This site asks an antibody to handle two kinds of chemistry at once. The target, the HTH-type transcriptional repressor AseR, presents helices where arginines and an aspartate sit among hydrophobic side chains, flanked by loops with exposed backbone. All complexes here are models, so every binding outcome is a prediction rather than a measurement.

Target: MDARSTVPEYEIDEPSAGFSPIVLFRALSDELRLITLLLIRRERELCVCELTEAFEVSQPKVSRHLAILRDTGLVATERRGQWVYYSINPDLPAWVLRVLDETAAHNEALIQSPLAKLGALAERSAPRCS

Starting Fv: VH: EVQLVESGGGLVQPKGSLKLSCAASGFTFDDHGMNWVRQAPGKGLEWVARIFSKELDYVTYYADSVKDRFTISRDDSQSMLYLQMNNLKTEDTAMYYCVRMDGSYWGQGTSVTVSS VL: DIQMTQSPASLSASVGETVTITCRASGNINNQLAWFQQKQGKSPQLLVYNANNLEDGVPSRFSGSGSGTQYSLKINSLQPEDFGSYYCQHIGNIPSTFGGGTKLEIK

Predicted structure:
Amino acid sequence: MDARSTVPEYEIDEPSAGFSPIVLFRALSDELRLITLLLIRRERELCVCELTEAFEVSQPKVSRHLAILRDTGLVATERRGQWVYYSINPDLPAWVLRVLDETAAHNEALIQSPLAKLGALAERSAPRCS
Amino acid sequence: EVQLVESGGGLVQPKGSLKLSCAASGFTFDDHGMNWVRQAPGKGLEWVARIFSKELDYVTYYADSVKDRFTISRDDSQSMLYLQMNNLKTEDTAMYYCVRMDGSYWGQGTSVTVSS
Amino acid sequence: DIQMTQSPASLSASVGETVTITCRASGNINNQLAWFQQKQGKSPQLLVYNANNLEDGVPSRFSGSGSGTQYSLKINSLQPEDFGSYYCQHIGNIPSTFGGGTKLEIK
């Protein structure tokens, strides 16, 4: 026996409702949904028009993916006037947030282009969602 | 206008089978998960089954009380939700509601009575 | 599965009173909780989603609060149309149940 291998015991959150890992990873397996979640996580909140501009894709396509993400519970919504804003559900289990944050930390290139587009929108005098 | 319309309820004997349908309109059905919820006469609401959208691989969950007897399914091309109910028991007697997963829209329900 | 314990099972109150209904989850549901109102002979209607967000068209006298395993629905200044049954549910992506319900009756 060349060397003893010990695997550290992981701390496990209290057994609870949790969050379905099957649903999580199916949600993340689409490139547009993954980048959308990472952008929302970084920007704290975004609406459909901002995402449409950032990706340069149709609004119906963005809206479809946002509806799917809402069903998973990964995003929360807030109506402000005629617009709906999306944020990462702040009450997600820590392990889910860690999956998102680790993905972001090691894959910054995924969001570079859409993030630059959002920056350009913020520099305009027009309202971001109007 | 969003509408969910259940059908297929009726009177059935114990151990019988019945298939419920729900026709959806007024929203993009394909993009939403769906639930069946039931309410026995004079009782509270009981969640029965759920099915996610195609993009989430139609993942399904069932209440323990109906597991292995009921099957939830959907036909996105027709915007239809289904509940196949097999080996029915008297405790399955209830009003059955078709519900969008976010809880925002409920049908009017279809009545199922399981009686010998 | 997550079990929801709702209390009280029934409640009598007068118009103008303030009432509170509570729900306890058997495990942390991360604010993925909804409150529903069901009037006699009607389908349920969503009041509150994500524990504390009012659905469009719901009067501001309704409010939801709580976190983790403990949640409440508060109804300030009860109106005649508020009498009926109230249910909580875990609206999450894993199996869940409704609370047992609270029947709110006019005193």
């Amino acid at each position: 026996m060349d060397a003893r291998s010990t695997v550290p015991e992981y701390e496990i959150d209290e057994p609870s409702a949790g969050f379905s890992p099957i649903v999580l990873f199916r949600a993340l397996s689409d490139e547009l949904r993954l980048i959308t979640l990472l952008l929302i996580r970084r920007e704290r909140e975004l609406c459909v028009c901002e995402l449409t501009e950032a990706f340069e894709v149709s609004q119906p396509k963005v809206s479809r993916h946002l509806a799917i993400l809402r069903d998973t519970g990964l995003v929360a919504t807030e109506r402000r006037g005629q617009w709906v804003y999306y944020s990462i559900n702040p009450d997600l289990p820590a392990w889910v947030l860690r999956v998102l944050d680790e993905t972001a930390a090691h894959n910054e290139a995924l969001i570079q282009s859409p993030l630059a587009k959002l920056g350009a929108l913020a520099e305009r005098s027009a309202p971001r969602c109007s | 206008e969003v509408q969910l319309v259940e059908s297929g309820g009726g009177l059935v004997q114990p151990k019988g089978s019945l298939k419920l349908s729900c026709a959806a309109s007024g929203f993009t059905f394909d993009d939403h998960g769906m639930n069946w919820v039931r309410q026995a006469p004079g009782k509270g609401l009981e969640w029965v089954a759920r099915i996610f959208s195609k993009e989430l691989d139609y993942v399904t969950y069932y209440a323990d009380s109906v597991k292995d007897r009921f099957t939830i399914s959907r036909d996105d091309s027709q915007s239809m939700l289904y509940l196949q109910m097999n080996n029915l028991k008297t405790e399955d007697t209830a009003m059955y509601y078709c519900v969008r997963m976010d809880g925002s829209y409920w049908g009017q329900g279809t009545s199922v009575t399981v009686s010998s | 599965d997550i079990q929801m314990t709702q209390s009280p099972a029934s409640l009598s109150a007068s118009v103008g009173e303030t009432v509170t209904i509570t729900c306890r989850a058997s495990g942390n549901i991360n604010n993925q909780l909804a409150w529903f109102q069901q009037k006699q002979g009607k389908s349920p209607q969503l009041l509150v989603y994500n524990a504390n967000n009012l659905e469009d068209g719901v009067p501001s006298r309704f409010s939801g609060s709580g976190s983790g395993t403990q949640y409440s629905l508060k109804i300030n200044s009860l109106q005649p149309e508020d009498f009926g049954s109230y249910y909580c549910q875990h609206i999450g992506n894993i199996p869940s149940t409704f609370g047992g319900g609270t029947k709110l009756e006019i005193k």

Numbering is sequential along each chain. Antibody residues carry VH or VL, and the rest belong to AseR. Each trial modifies the reference, meaning the best design so far.

## Trial 1: VH F52D and L56K

In CDR-H2, VH F52 rests on V23, while VH L56 nestles among R26, A27, I68 and T72. With both swaps, predicted affinity falls sharply. No reliable pose emerges, but charges are plausibly poor substitutes on this partly greasy surface.

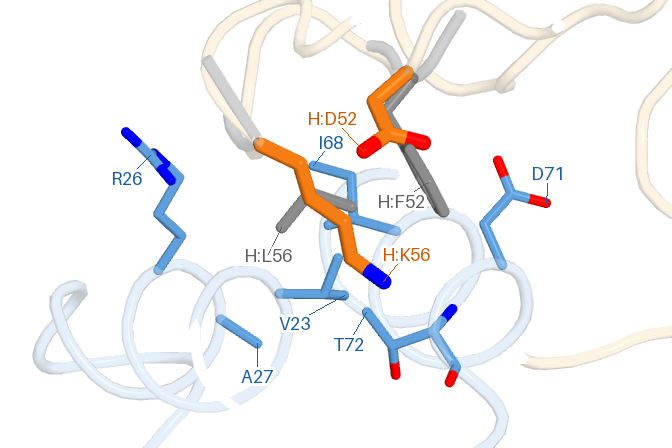
VH F52D and L56K on the earlier pose near V23, R26, A27 and I68, with old side chains gray, new ones orange and target residues blue. Only one of the repeated predictions is pictured each time, with dashes for its possible hydrogen bonds; the discussion ignores those that don't recur across predictions.

## Trial 2: VL E55A

VL E55, in CDR-L2, has no consistent target contact. The prediction is essentially unchanged. Alanine makes none either, so the charge seems dispensable, and the reference stands.

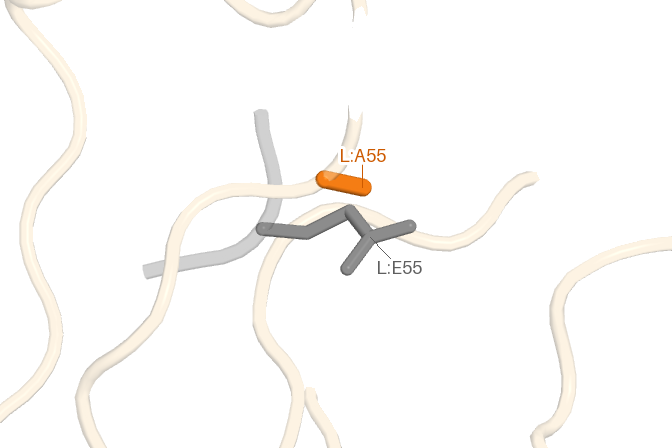
VL E55A, with no target residue near enough to draw.

## Trial 3: VH D57V and VL D56N

VH D57 lies against R26, and VL D56 forms a salt bridge with R79. The pair comes out level in the prediction and is not kept. Valine still meets R26, while asparagine only grazes R79, suggesting that this bridge is not essential.

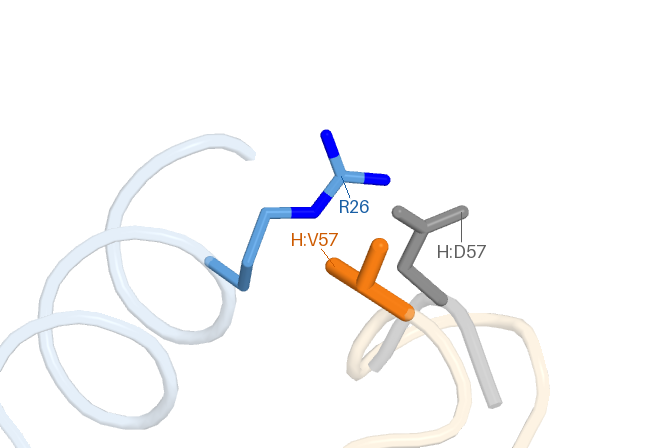
VH D57V beside R26.

## Trial 4: VL I29W

VL I29, in CDR-L1, just brushes A17. Predicted affinity holds steady, so the reference stays. Tryptophan covers P15 through G18, but the pose shifts and hydrogen bonds to the A17 and S20 backbone disappear. Gains and losses may cancel.

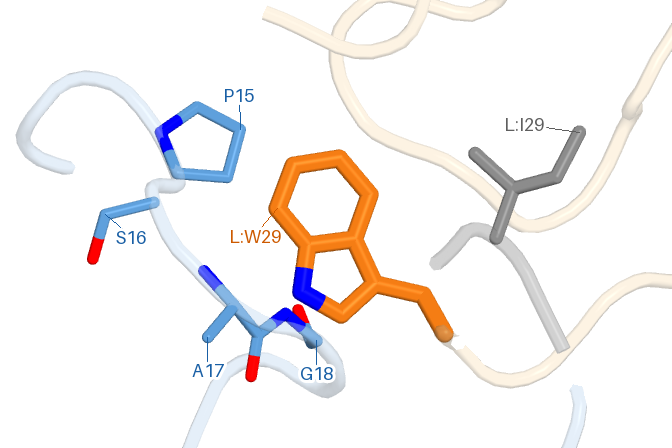
VL I29W along P15, S16, A17 and G18.

## Trial 5: VH E55D

VH E55 bridges to R33 and R64 and touches I68, but also sits near the target's negative D30. The swap is favored by the calculation and becomes the reference. Aspartate keeps the favorable contacts without crowding D30, so the shorter chain probably relieves repulsion.

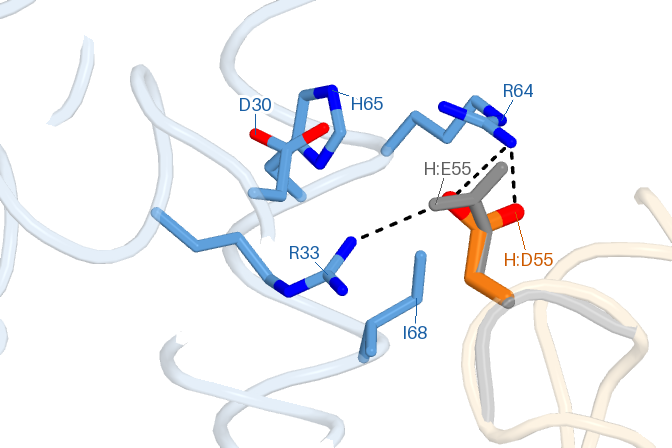
VH E55D among D30, R33, R64 and I68.

## Trial 6: VH L56D

VH L56 contacts R26, A27, I68 and T72. Aspartate comes out far behind in the prediction, with no dependable pose. Even with R26 nearby, a carboxylate is likely costly to bury where leucine sat.

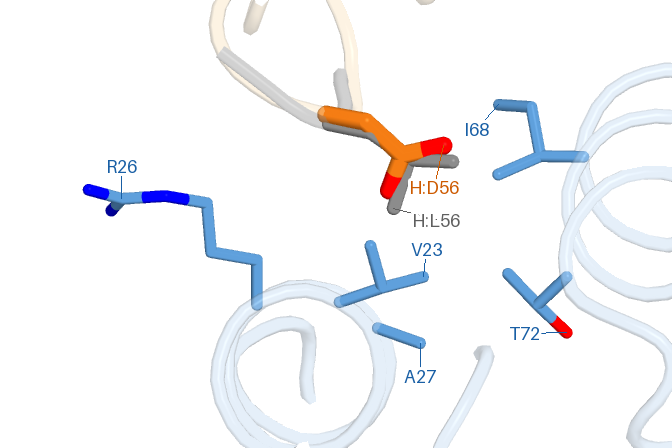
VH L56D on the earlier pose, near R26, A27, I68 and T72.

## Trial 7: VH H32P and VL I94H

VH H32 skims A67 and D71, while VL I94, in CDR-L3, lies along A17 through S20. Predicted affinity falls. The new histidine makes no lasting contact, and proline only grazes D71. Lost loop packing may be responsible, though proline could also distort CDR-H1.

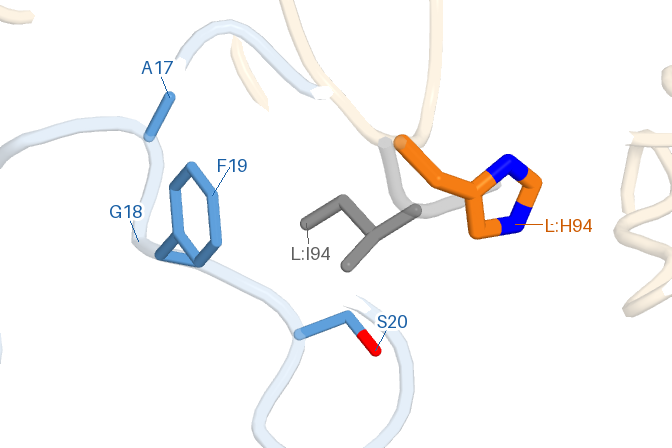
VL I94H beside A17, G18, F19 and S20.

## Trial 8: VH M101S and VL Y49P

VH M101, in CDR-H3, leans on D71, and framework residue VL Y49 hardly reaches T77. The calculation disfavors the pair. Serine mostly loses D71 and proline contacts nothing, although VH R50 gains a bridge to D71. Either reduced packing or a strained framework could explain it.

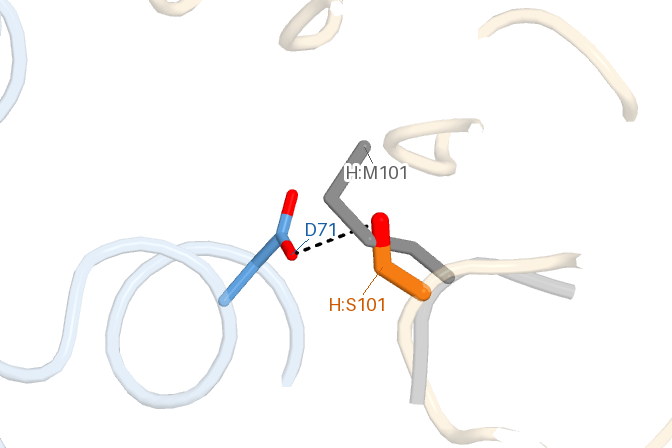
VH M101S next to D71.

## Trial 9: VH H32R, VH D57G and VL N30W

VH H32 grazes A67 and D71, VH D57 now bridges to R26, and VL N30 touches D91. Predicted affinity rises, and all three swaps enter the reference.

Arginine pairs with D71 despite the nearby positive R70. Tryptophan spreads over S16, A17, D91, L92 and P93. Glycine gives up its bridge, but the backbone of VH K54 and D55 now hydrogen-bonds to R26. Each change could help, and none is isolated.

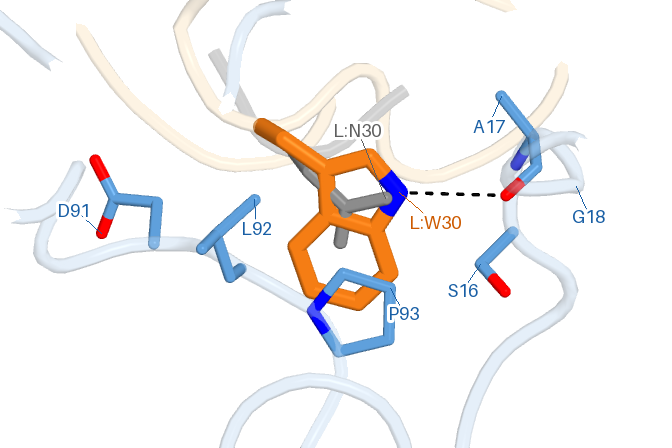
VL N30W between S16 and A17 and the D91 to P93 stretch.

## Trial 10: VH R32Q and D55K

VH R32 pairs with D71, and VH D55 with R33 and R64. The variant is strongly disfavored by the calculation and yields no trustworthy pose. Glutamine cannot form a salt bridge and lysine would face arginines, so the charge pattern is probably spoiled.

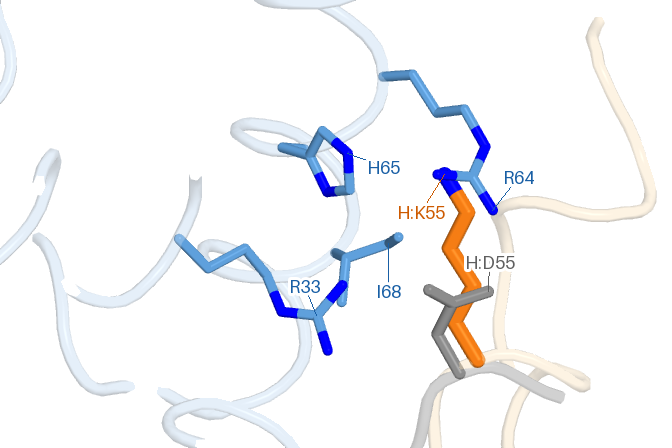
VH D55K on the earlier pose, near R33, R64 and I68.

## Trial 11: VL N53P and P95Y

VL N53 hydrogen-bonds to the T77 backbone, while VL P95 has no regular target contact. The pair comes out ahead in the prediction and is carried forward. Proline loses the hydrogen bond, tyrosine stays off the target, and VH Y61 newly meets S20. These contacts offer no clear explanation.

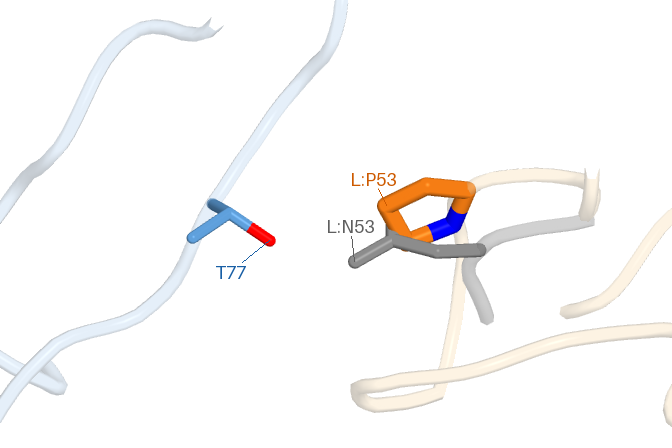
VL N53P beside T77.

## Trial 12: VH S53N, VL N50K and VL N93P

VH S53 brushes I68, and VL N50 brushes A76 and T77. VL N93 touches F19 and hydrogen-bonds to the backbone of S20 and T72. Predicted affinity falls steeply.

The new asparagine still only brushes I68, and lysine bonds to the V75 backbone. Proline contacts G18 and F19 but cannot donate hydrogen bonds, which makes it a likely, though unproven, culprit.

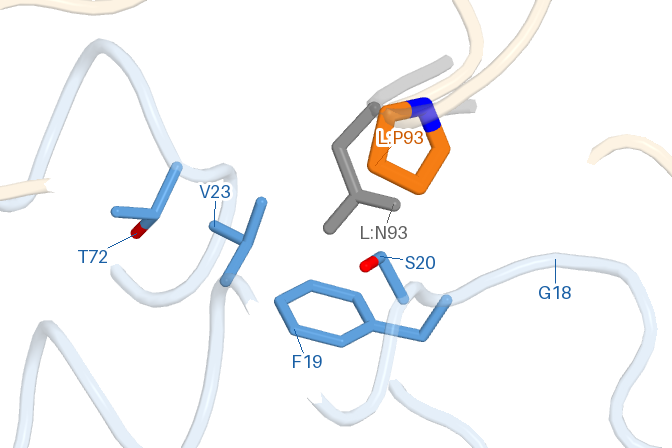
VL N93P near G18, F19, S20 and T72.

## Trial 13: VH D55Q and G57W

VH D55 holds R33 and R64, while VH G57 scarcely meets R26. This combination lands far behind in the prediction. Tryptophan lies against R26 and glutamine keeps I68, but both bridges vanish. The missing negative charge is the likelier cause, although added bulk may contribute.

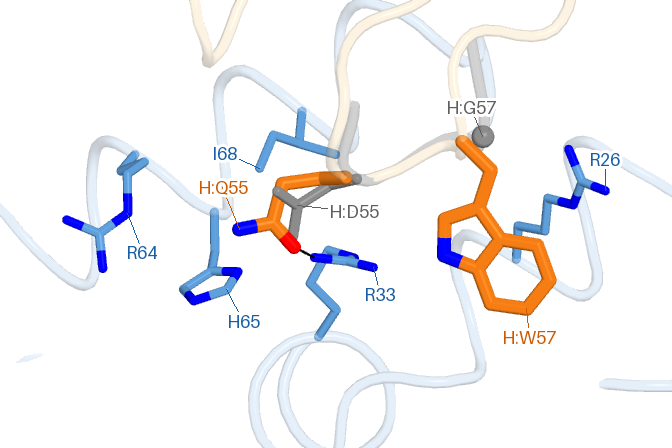
VH D55Q and G57W near R26, R33, R64 and I68.

## Trial 14: VL I29P and Q32R

VL I29 grazes A17, and VL Q32 lightly touches T72, G73 and N89. The calculation favors the pair, which joins the reference. Arginine settles against G73, while proline remains marginal to A17. VL N28 and W30 gain hydrogen bonds with S16 and A17 respectively, perhaps because CDR-L1 is better seated.

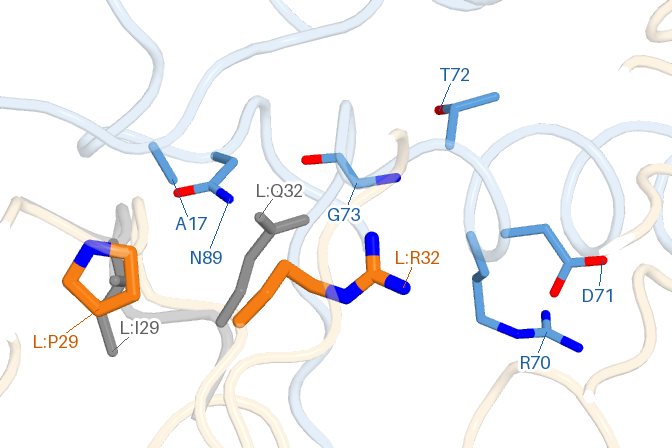
VL I29P and Q32R near A17, T72, G73 and N89.

## Trial 15: VH L56D

In the updated reference, VH L56 still sits among R26, A27, I68 and T72. Predicted affinity again drops heavily. This time a pose forms, with aspartate only skimming those residues and D71, which supports a need for nonpolar packing here.

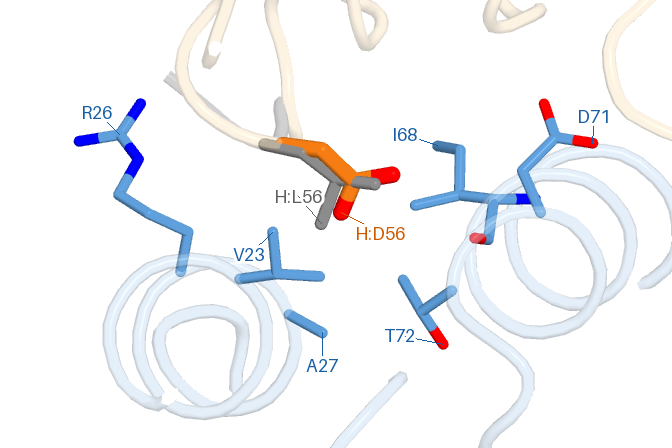
VH L56D near R26, A27, I68, D71 and T72.

## What AseR wants from a binder

The best design is that of trial 14, far ahead of the start in predicted affinity and with a confidently modeled interface. It carries VH H32R, E55D and D57G, plus VL I29P, N30W, Q32R, N53P and P95Y.

Final Fv: VH: EVQLVESGGGLVQPKGSLKLSCAASGFTFDDRGMNWVRQAPGKGLEWVARIFSKDLGYVTYYADSVKDRFTISRDDSQSMLYLQMNNLKTEDTAMYYCVRMDGSYWGQGTSVTVSS VL: DIQMTQSPASLSASVGETVTITCRASGNPWNRLAWFQQKQGKSPQLLVYNANPLEDGVPSRFSGSGSGTQYSLKINSLQPEDFGSYYCQHIGNIYSTFGGGTKLEIK

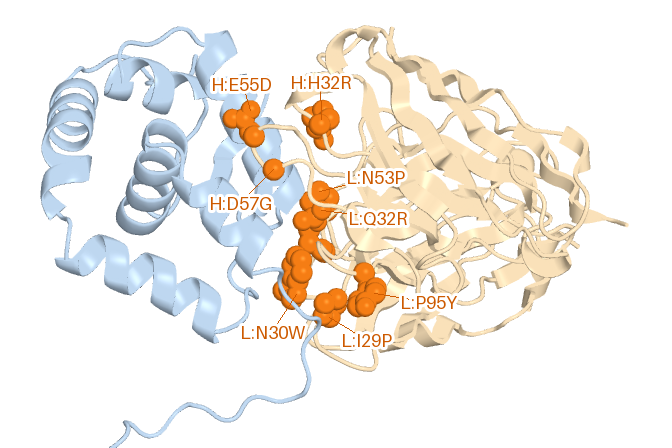
The final complex, with AseR pale blue, the antibody pale orange and changed side chains as orange spheres.

On the helices, the predictions favor leucine at VH 56 against A27 and I68, and a short acid at VH 55 that reaches R33 and R64 while avoiding D30. Single swaps support both preferences.

Evidence from combined swaps is less certain. It favors an aromatic at VH 52 over V23, with arginine at VH 32 and methionine at VH 101 meeting D71. Along the target's loops, it favors tryptophan at VL 30, arginine at VL 32, a hydrogen-bond donor at VL 93 and a hydrophobic side chain at VL 94.

The calculations argue against putting charge at VH 52 or 56, neutralizing or reversing VH 55, and placing proline at VL 93. Extra bulk alone, as at VL 29, brings no predicted gain when existing hydrogen bonds are lost.